# Nanobody substitutions against a bacterial reactive intermediate/imine deaminase

The target is a reactive intermediate/imine deaminase from bacteria.

Target sequence: MVAGELVFTSGQIGIDPKTSEMVEGGFEAQAEQVLRNLAAVLEAAGSDMSQVLKTTVFLADMDDFNKMNEIYRRHFKEDPPARSTVQVARLPRNARIEIEAVALVRK

Starting binder, a nanobody numbered sequentially along its chain: QVKLQESGGGLVQPGESLTLSCAVSVRLSSIYVLGWYRQAPGKQREMVASILIFGNTAYLDSVKGRFTVSRDNTKNTVKLQMNSLKPEDTAIYYCNAKDFPPGGREEYWGQGTQVTVSS

Co-folded model of the target and the binder:
């Protein structure tokens, strides 16, 4: 969704868009795919990862926080967005991680 | 390496329609974001329309309701239907593809096709 100069993404989970199935390989594979899907959604809306102002990270298990953080930092290196991270009871399709973002539209 | 080639540009009168086509050298189902950009003389290139691998589309506000982006996976083409063309739509139109391999970002551009709407 684009509202004025802002983009609001839906929550992204680790579905491989080429197969329409959850990626195999556990938490790390899902987290990487989530961030790739998020990047694609932002670019399709005229934004990009460098324009993200806020993320919300939903984890199935907070014990994955350090793994999430390592992968997340590779995608949000300098001047990272504000972030909230919470554990939830369950995510769609038994995903291990879901991320949504608010970003600026480029120019 | 993804190669993109546009066609369908030309000179038209205000209110007329054009359909742009972009031939893509790989399966469309392997590309995360496909889209159309335009650049008028002396202006910055701007995104006109995009289609996400999941099927979602997005449009520049000034073209919503007039332009439609679509893809034909059988012919490996991306199309931009441009209706009710106005002089301000005059620009070079570029096909664009973006992919997001692990830890990276790749972007590919066509050579562009001129669309001119007489004033």
């Amino acid at each position: 969704m684009v509202a004025g100069e802002l983009v609001f993404t839906s929550g992204q989970i680790g579905i491989d868009p080429k197969t329409s199935e959850m990626v195999e390989g556990g938490f790390e594979a899902q987290a990487e795919q989530v961030l790739r899907n998020l990047a694609a959604v932002l670019e399709a809306a005229g934004s990009d990862m460098s324009q993200v102002l806020k993320t919300t990270v939903f984890l199935a298990d907070m014990d994955d926080f350090n793994k999430m953080n390592e992968i997340y930092r590779r995608h949000f290196k300098e001047d990272p967005p504000a972030r909230s991270t919470v554990q939830v009871a369950r995510l769609p399709r038994n995903a291990r991680i879901e991320i949504e973002a608010v970003a600026l539209v480029r120019k | 390496q993804v190669k993109l080639q546009e066609s369908g540009g030309g000179l038209v009168q205000p209110g007329e329609s054009l359909t742009l086509s972009c031939a893509v050298s790989v399966r469309l189902s392997s590309i995360y974001v496909l889209g159309w950009y335009r650049q008028a003389p002396g202006k910055q290139r701007e995104m006109v329309a995009s289609i996400l691998i999941f099927g979602n589309t997005a449009y520049l506000d000034s073209v919503k309701g007039r332009f439609t982006v679509s893809r034909d996976n059988t012919k490996n083409t991306v199309k931009l239907q441009m209706n009710s063309l106005k002089p301000e739509d005059t620009a070079i139109y570029y096909c664009n593809a973006k992919d997001f391999p692990p830890g990276g970002r790749e972007e590919y551009w066509g050579q562009g096709t001129q669309v001119t709407v007489s004033s």

The structures and the direction of every binding change below were predicted by computation, and no measurement has confirmed them.

## F54M and K98I

The first mutant combined F54M in CDR2 with K98I in CDR3. Against the starting design it came out far ahead in the prediction, so it became the current lead.

In the starting design, F54 rested against the target's P17 and N37, and K98 lay along the target's E43. M54 kept P17 but gave up N37, while I98 still packed against E43. Nearby, the binder's I53 added contact with the target's K18. Y32 lost a hydrogen bond to the target's R36, and P102 lost its packing there.

This contact list does not explain so large a predicted gain. The two substitutions arrived together, so neither can be credited alone.

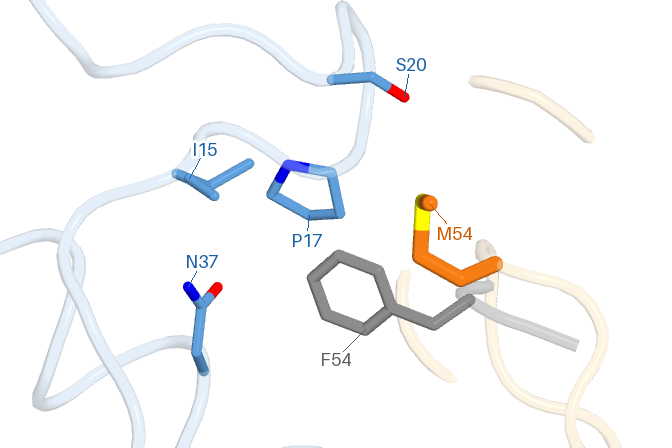
Binder substitution F54M, old side chain in gray and new one in orange, with the target's I15, P17, S20 and N37 in blue. In every panel, a dashed line is a polar contact in that particular model; the text follows the consensus of the predictions, so the two can differ.

## S30D and A58Y

The next mutant added S30D in CDR1 and A58Y in CDR2. The modelled interface improved plainly over the current lead, and both substitutions were carried forward.

S30 had only grazed the target's K18, and D30 did no more. The visible change was at position 58, where A58 had made slight contact with the target's A44. Y58 packed against both A44 and A45. A close approach between two positive charges, the binder's R105 and the target's R106, also disappeared.

The larger aromatic side chain probably helped by covering more of the small, nonpolar alanines. Any contribution from D30 remains unseparated.

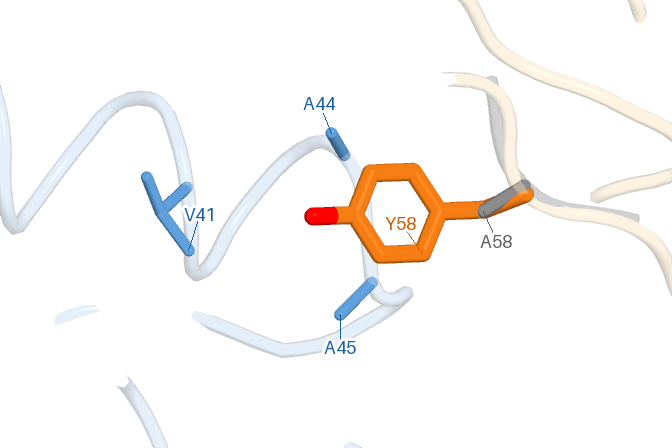
Binder substitution A58Y beside the target's V41, A44 and A45.

## F100I and R105N

This mutant changed two CDR3 positions, with F100I and R105N. It was predicted to bind much more weakly than the current lead, which stayed as it was.

F100 packed against the target's R36, A39 and A40. I100 held all three and added a hydrogen bond from its backbone to R36. At the other position, R105 had formed a salt bridge with the target's E43, which N105 replaced with a hydrogen bond. The binder's Y32 and P102 regained contacts with R36, while its E107 came close to E43, setting two negative charges near each other.

The likeliest cause is the missing positive charge opposite E43, though the pairing leaves the cost of I100 unknown.

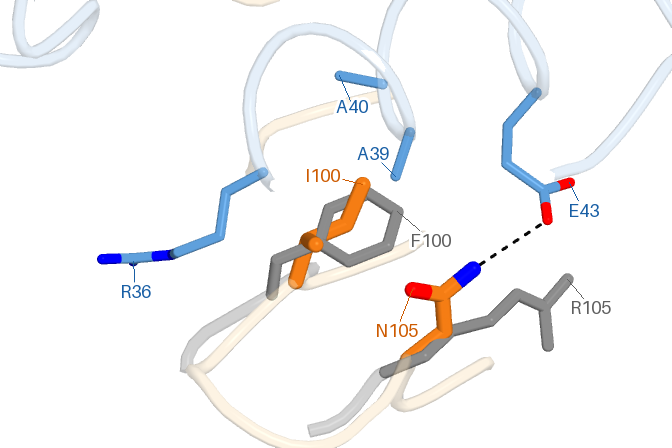
Binder substitutions F100I and R105N near the target's R36, A39, A40 and E43.

## S29V and I98T

Here S29V in CDR1 was paired with I98T in CDR3. The prediction put this mutant about level with the current lead, and neither substitution was kept.

V29, like S29, made only slight contact with the target's K18. T98 packed against the target's E43 as I98 had. Elsewhere, Y32 hydrogen-bonded to the target's R36, P102 packed there, and the backbone of G103 hydrogen-bonded to the target's E32.

Those extra contacts brought no predicted advantage. Position 98 lies beside a charged residue, and may accept either a nonpolar or a small polar side chain, although opposing effects of the two substitutions could also have cancelled.

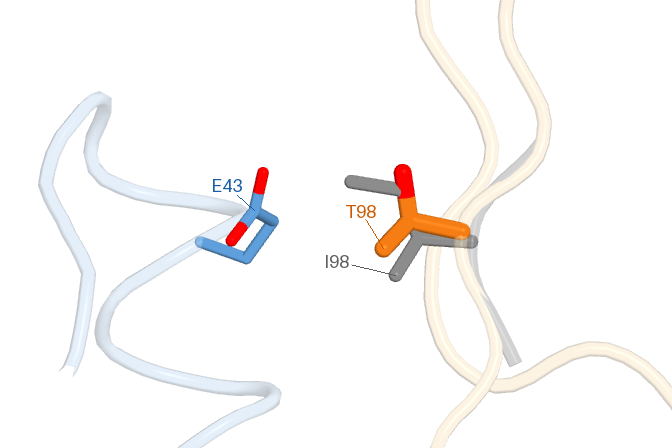
Binder substitution I98T next to the target's E43.

## L52K and R105K

This mutant placed lysine at two positions, L52K in CDR2 and R105K in CDR3. It came out behind the current lead in the prediction and was set aside.

L52 sat against the target's A40, V41 and A44. K52 kept V41 and A44 but no longer packed against A40. K105 preserved the salt bridge to the target's E43.

With that bridge intact, a plausible reason is the charge K52 brought to a nonpolar patch. The pairing still prevents a firm assignment.

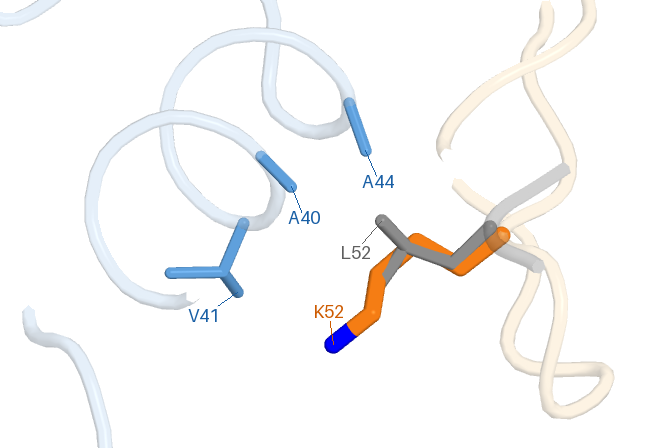
Binder substitution L52K facing the target's A40, V41 and A44.

## Y32N and Y58V

Two tyrosines were replaced in this mutant, through Y32N in CDR1 and Y58V in CDR2. The modelled interface deteriorated badly, so the current lead kept both tyrosines.

Y32 had packed against the target's P17 and A40 and hydrogen-bonded to its Q33. N32 only grazed A40. V58 still packed against the target's A44 and A45, and the binder's M47 also reached A45. F100 lost its packing against the target's R36, and R105 again came close to the like-charged R106.

The loss of aromatic surface at position 32 is a reasonable suspect, but V58 may have contributed too.

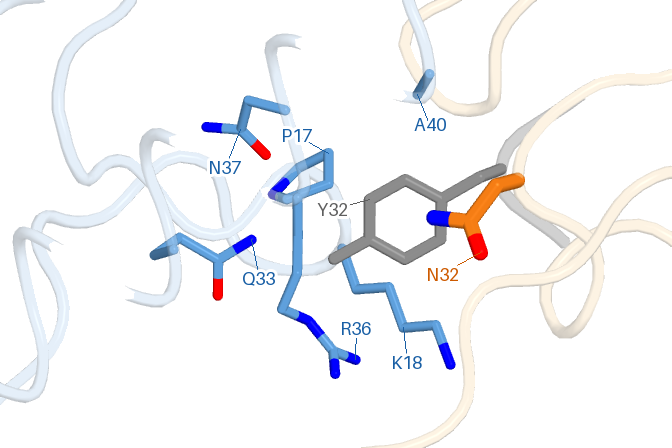
Binder substitution Y32N among the target's P17, K18, Q33, R36, N37 and A40.

## S50G and Y58T

Both substitutions in this mutant were in CDR2: S50G and Y58T. It was predicted to bind far more weakly than the current lead, and neither went forward.

The side chain of S50 had hydrogen-bonded to the backbone of the target's A44 and packed against that residue. G50 only skimmed it. T58 formed its own side-chain hydrogen bond to the A44 backbone and still packed against A44 and A45. M47 gained contact with A45, and the binder's R105 neared the target's R106.

Glycine has no side chain to make the bond S50 made, which may account for part of the drop. The hydrogen bond from T58 evidently did not make up for the combined changes.

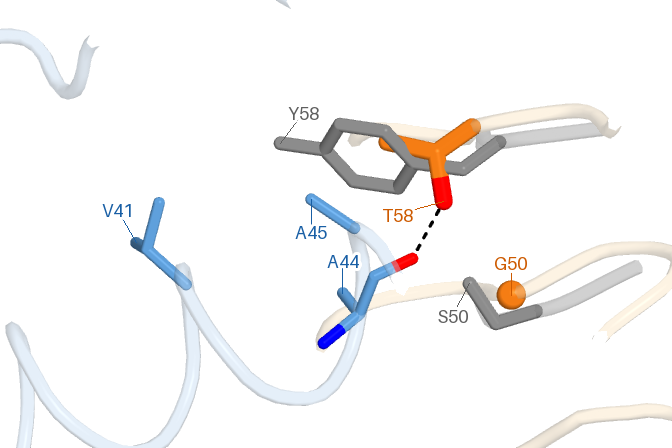
Binder substitutions Y58T and S50G around the target's V41, A44 and A45.

## D30S and R105T

This mutant reversed an earlier change with D30S in CDR1 and added R105T in CDR3. It fell far behind in the prediction, leaving the current lead in place.

S30 and D30 both made only slight contact with the target's K18. R105 had held its salt bridge to the target's E43, whereas T105 made no steady contact with the target at all.

Losing the charge pair is the clearest candidate for the damage, though the return to serine at position 30 was not tested separately.

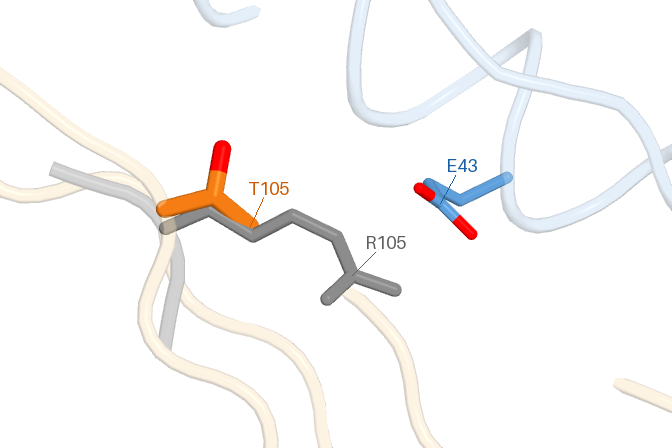
Binder substitution R105T at the target's E43.

## I53G and M54F

Neighboring CDR2 residues changed here, with I53G and M54F. The mutant was predicted to bind more weakly than the current lead and was not adopted.

I53 had packed against the target's P17 and K18, and G53 made no steady contact. F54, the residue from the starting design, now rested against the target's I15, D16 and P17, where M54 had touched only P17.

The added contacts at position 54 did not rescue the pair. Loss of the nonpolar side chain at position 53 may explain the result, but F54 could also be less favorable than M54.

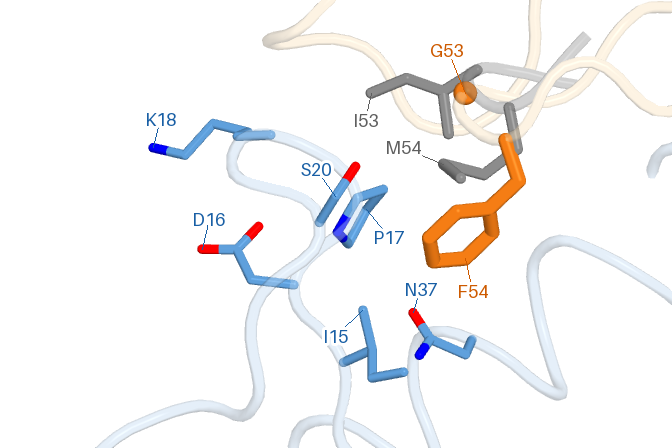
Binder substitutions M54F and I53G with the target's I15, D16, P17, K18, S20 and N37.

## D30S and Y32N

Two CDR1 positions changed together, as D30S and Y32N. This mutant too came out behind in the prediction, and the current lead was unchanged.

The backbone of S30 hydrogen-bonded to the target's K18, which D30 had only grazed. N32 packed against the target's A40 but lost both P17 and the hydrogen bond to Q33 that Y32 had provided. M47 picked up contact with A45.

Asparagine is smaller than tyrosine and not aromatic, which fits its reduced packing. The new backbone bond at position 30 was not enough to offset the pair's predicted cost.

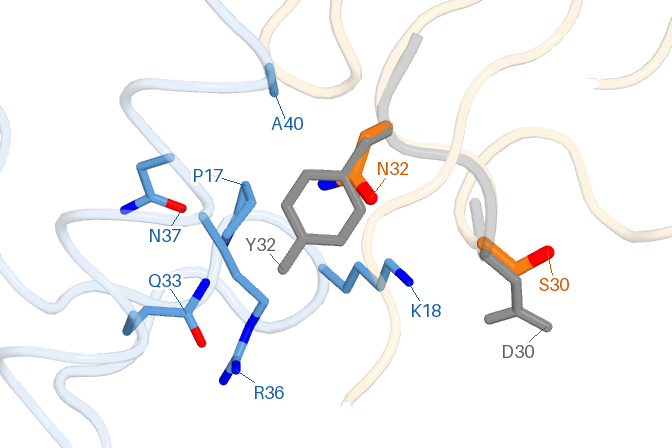
Binder substitutions Y32N and D30S near the target's P17, K18, Q33, R36, N37 and A40.

## S50A and R105L

This mutant joined S50A in CDR2 to R105L in CDR3. Predicted binding was much weaker than for the current lead, and both substitutions were dropped.

S50 had hydrogen-bonded to the backbone of the target's A44, and R105 had bridged to its E43. The model gave no reliable placement for the mutant, so its new contacts cannot be described.

Even so, neither alanine nor leucine has a side chain that can replace those polar interactions, a likely reason for the large drop.

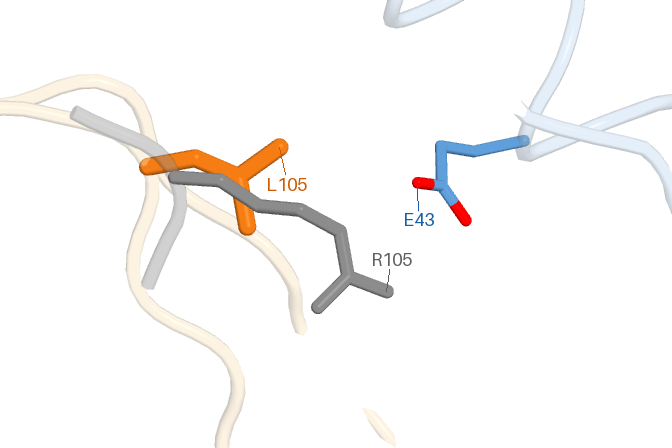
Binder substitution R105L at the target's E43, with the mutant laid onto the earlier design's pose.

## Y32L and R105Y

Here Y32L in CDR1 accompanied R105Y in CDR3. The mutant landed far behind the current lead in the prediction and was rejected.

Y32 had combined packing against the target's P17 and A40 with a hydrogen bond to Q33, while R105 had paired with E43. Once more, the predicted pose was too uncertain to read contacts from.

Leucine is nonpolar but cannot form tyrosine's side-chain hydrogen bond, and Y105 lacks arginine's positive charge. Either loss might matter, and this mutant cannot rank them.

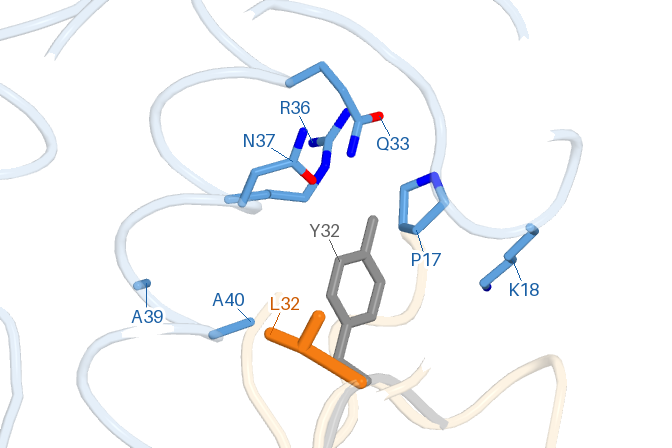
Binder substitution Y32L with the target's P17, K18, Q33, R36, N37, A39 and A40, the mutant being laid onto the earlier design's pose.

## S29T and R105I

This mutant carried S29T in CDR1 and R105I in CDR3. The modelled interface deteriorated sharply, and the current lead stood.

T29 grazed the target's K18 much as S29 had. I105 made only slight contact with the target's E43, in place of the salt bridge from R105.

A nonpolar side chain cannot neutralize E43, which makes I105 the probable source of most of the loss.

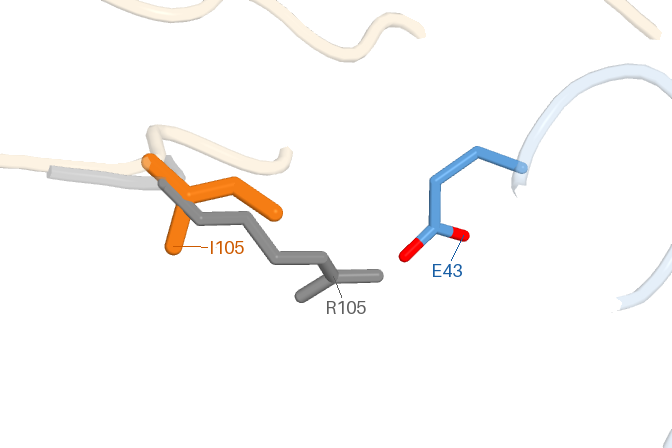
Binder substitution R105I beside the target's E43.

## Y32Q and S50M

Y32Q in CDR1 and S50M in CDR2 made up this mutant. It was predicted to bind far more weakly than the current lead, so Y32 and S50 remained.

Y32 had supplied packing against P17 and A40 plus a hydrogen bond to Q33, all on the target. S50 had bonded to the backbone of the target's A44. No dependable pose was predicted for the mutant, leaving its contacts unknown.

Glutamine is polar but lacks an aromatic ring, and methionine lacks the hydroxyl of serine. Either difference could have contributed.

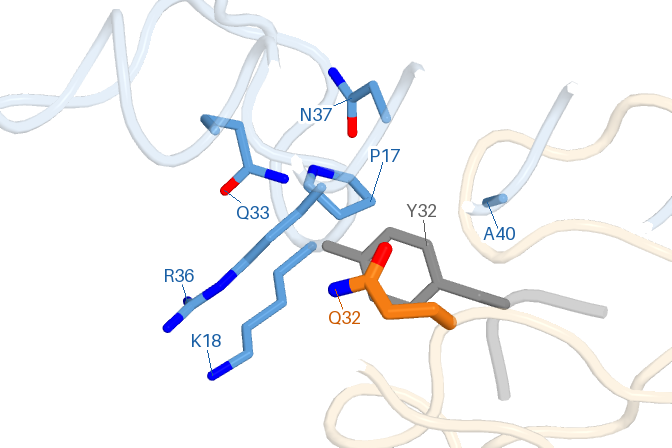
Binder substitution Y32Q and the target's P17, K18, Q33, R36, N37 and A40.

## L52I and R105F

This mutant paired L52I in CDR2 with R105F in CDR3. It came out far behind in the prediction, and the current lead held.

I52 only grazed the target's A40, V41 and A44, against which L52 had packed. F105 touched E43 lightly and formed no salt bridge. M47 gained contact with A45.

Losing the charge at position 105 probably hurt. The weaker contact from I52, despite its similar size and polarity, may have added to the cost.

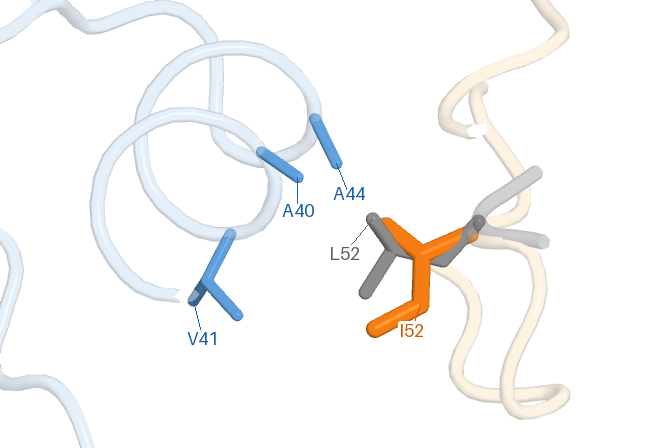
Binder substitution L52I by the target's A40, V41 and A44.

## L52D and I53E

Two acidic residues entered CDR2 in this mutant, as L52D and I53E. Predicted binding fell far below that of the current lead, and neither was retained.

L52 had covered the target's A40, V41 and A44, while I53 had packed against P17 and K18. The mutant's pose could not be predicted with confidence, so no replacement contacts can be listed.

Putting negative charge where the binder had met mostly nonpolar side chains is a plausible cause. The nearby K18 evidently did not offset it.

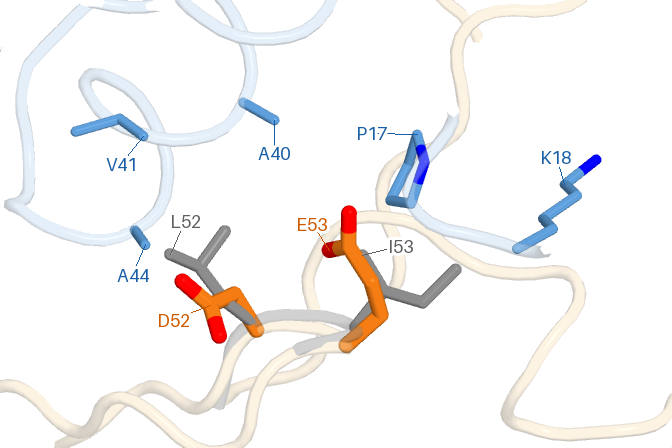
Binder substitutions L52D and I53E with the target's P17, K18, A40, V41 and A44.

## Y32W and L52F

Larger aromatic side chains came in at two positions, with Y32W in CDR1 and L52F in CDR2. The mutant was predicted to bind more weakly than the current lead, which was left unaltered.

W32 packed against the target's P17, K18, R36, N37 and A40, a wider set than Y32 had reached, but it lost the hydrogen bond to Q33. F52 kept the contacts of L52 with A40, V41 and A44.

More contact did not mean better predicted binding here. The lost hydrogen bond is one possible reason, and F52 may also have fitted less well than its contacts suggest.

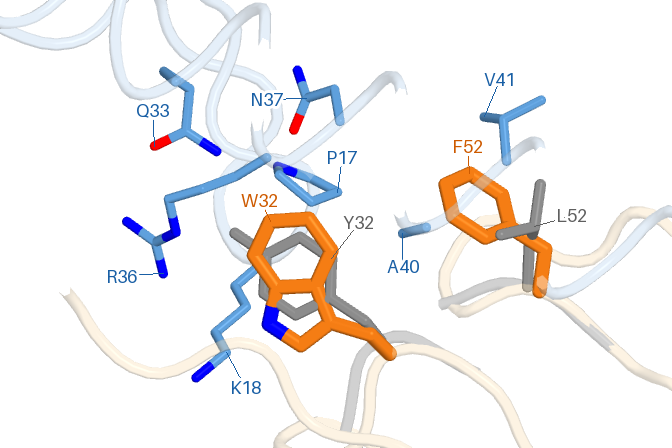
Binder substitutions Y32W and L52F among the target's P17, K18, Q33, R36, N37, A40 and V41.

## The final design

The overall best was the mutant carrying F54M, K98I, S30D and A58Y, predicted to bind far more tightly than the starting design.

Final binder sequence: QVKLQESGGGLVQPGESLTLSCAVSVRLSDIYVLGWYRQAPGKQREMVASILIMGNTYYLDSVKGRFTVSRDNTKNTVKLQMNSLKPEDTAIYYCNAIDFPPGGREEYWGQGTQVTVSS

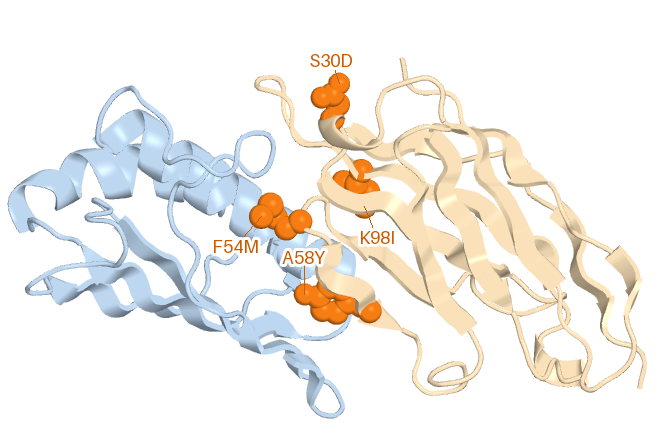
The whole final complex, with the target in pale blue, the binder in pale orange and the side chains that differ from the start as orange spheres.

## What this target wants from a binder

The predictions favor a positive charge at binder position 105, facing the target's E43. Every mutant without one fell far behind, although each also carried a second substitution. Lysine kept the salt bridge, but its mutant still trailed, so arginine remains the safer choice.

At position 32, they favor tyrosine, which offers both an aromatic surface for P17 and A40 and a hydrogen bond to Q33. Smaller, nonpolar and larger aromatic replacements all appeared in weaker mutants.

Serine at position 50 is favored for its side-chain bond to the A44 backbone. Leucine at position 52 suits the patch formed by A40, V41 and A44, where charge looks especially risky. Isoleucine at 53 and tyrosine at 58 also belong to the favored set, and F100 is best left in place, though the evidence for each comes only from paired changes.

Position 98 seems more permissive, and M54 works within the best design without its own effect being known. The advice is to protect the E43 charge pair and the nonpolar CDR2 contacts first, and not to assume that extra contacts elsewhere will repay their loss.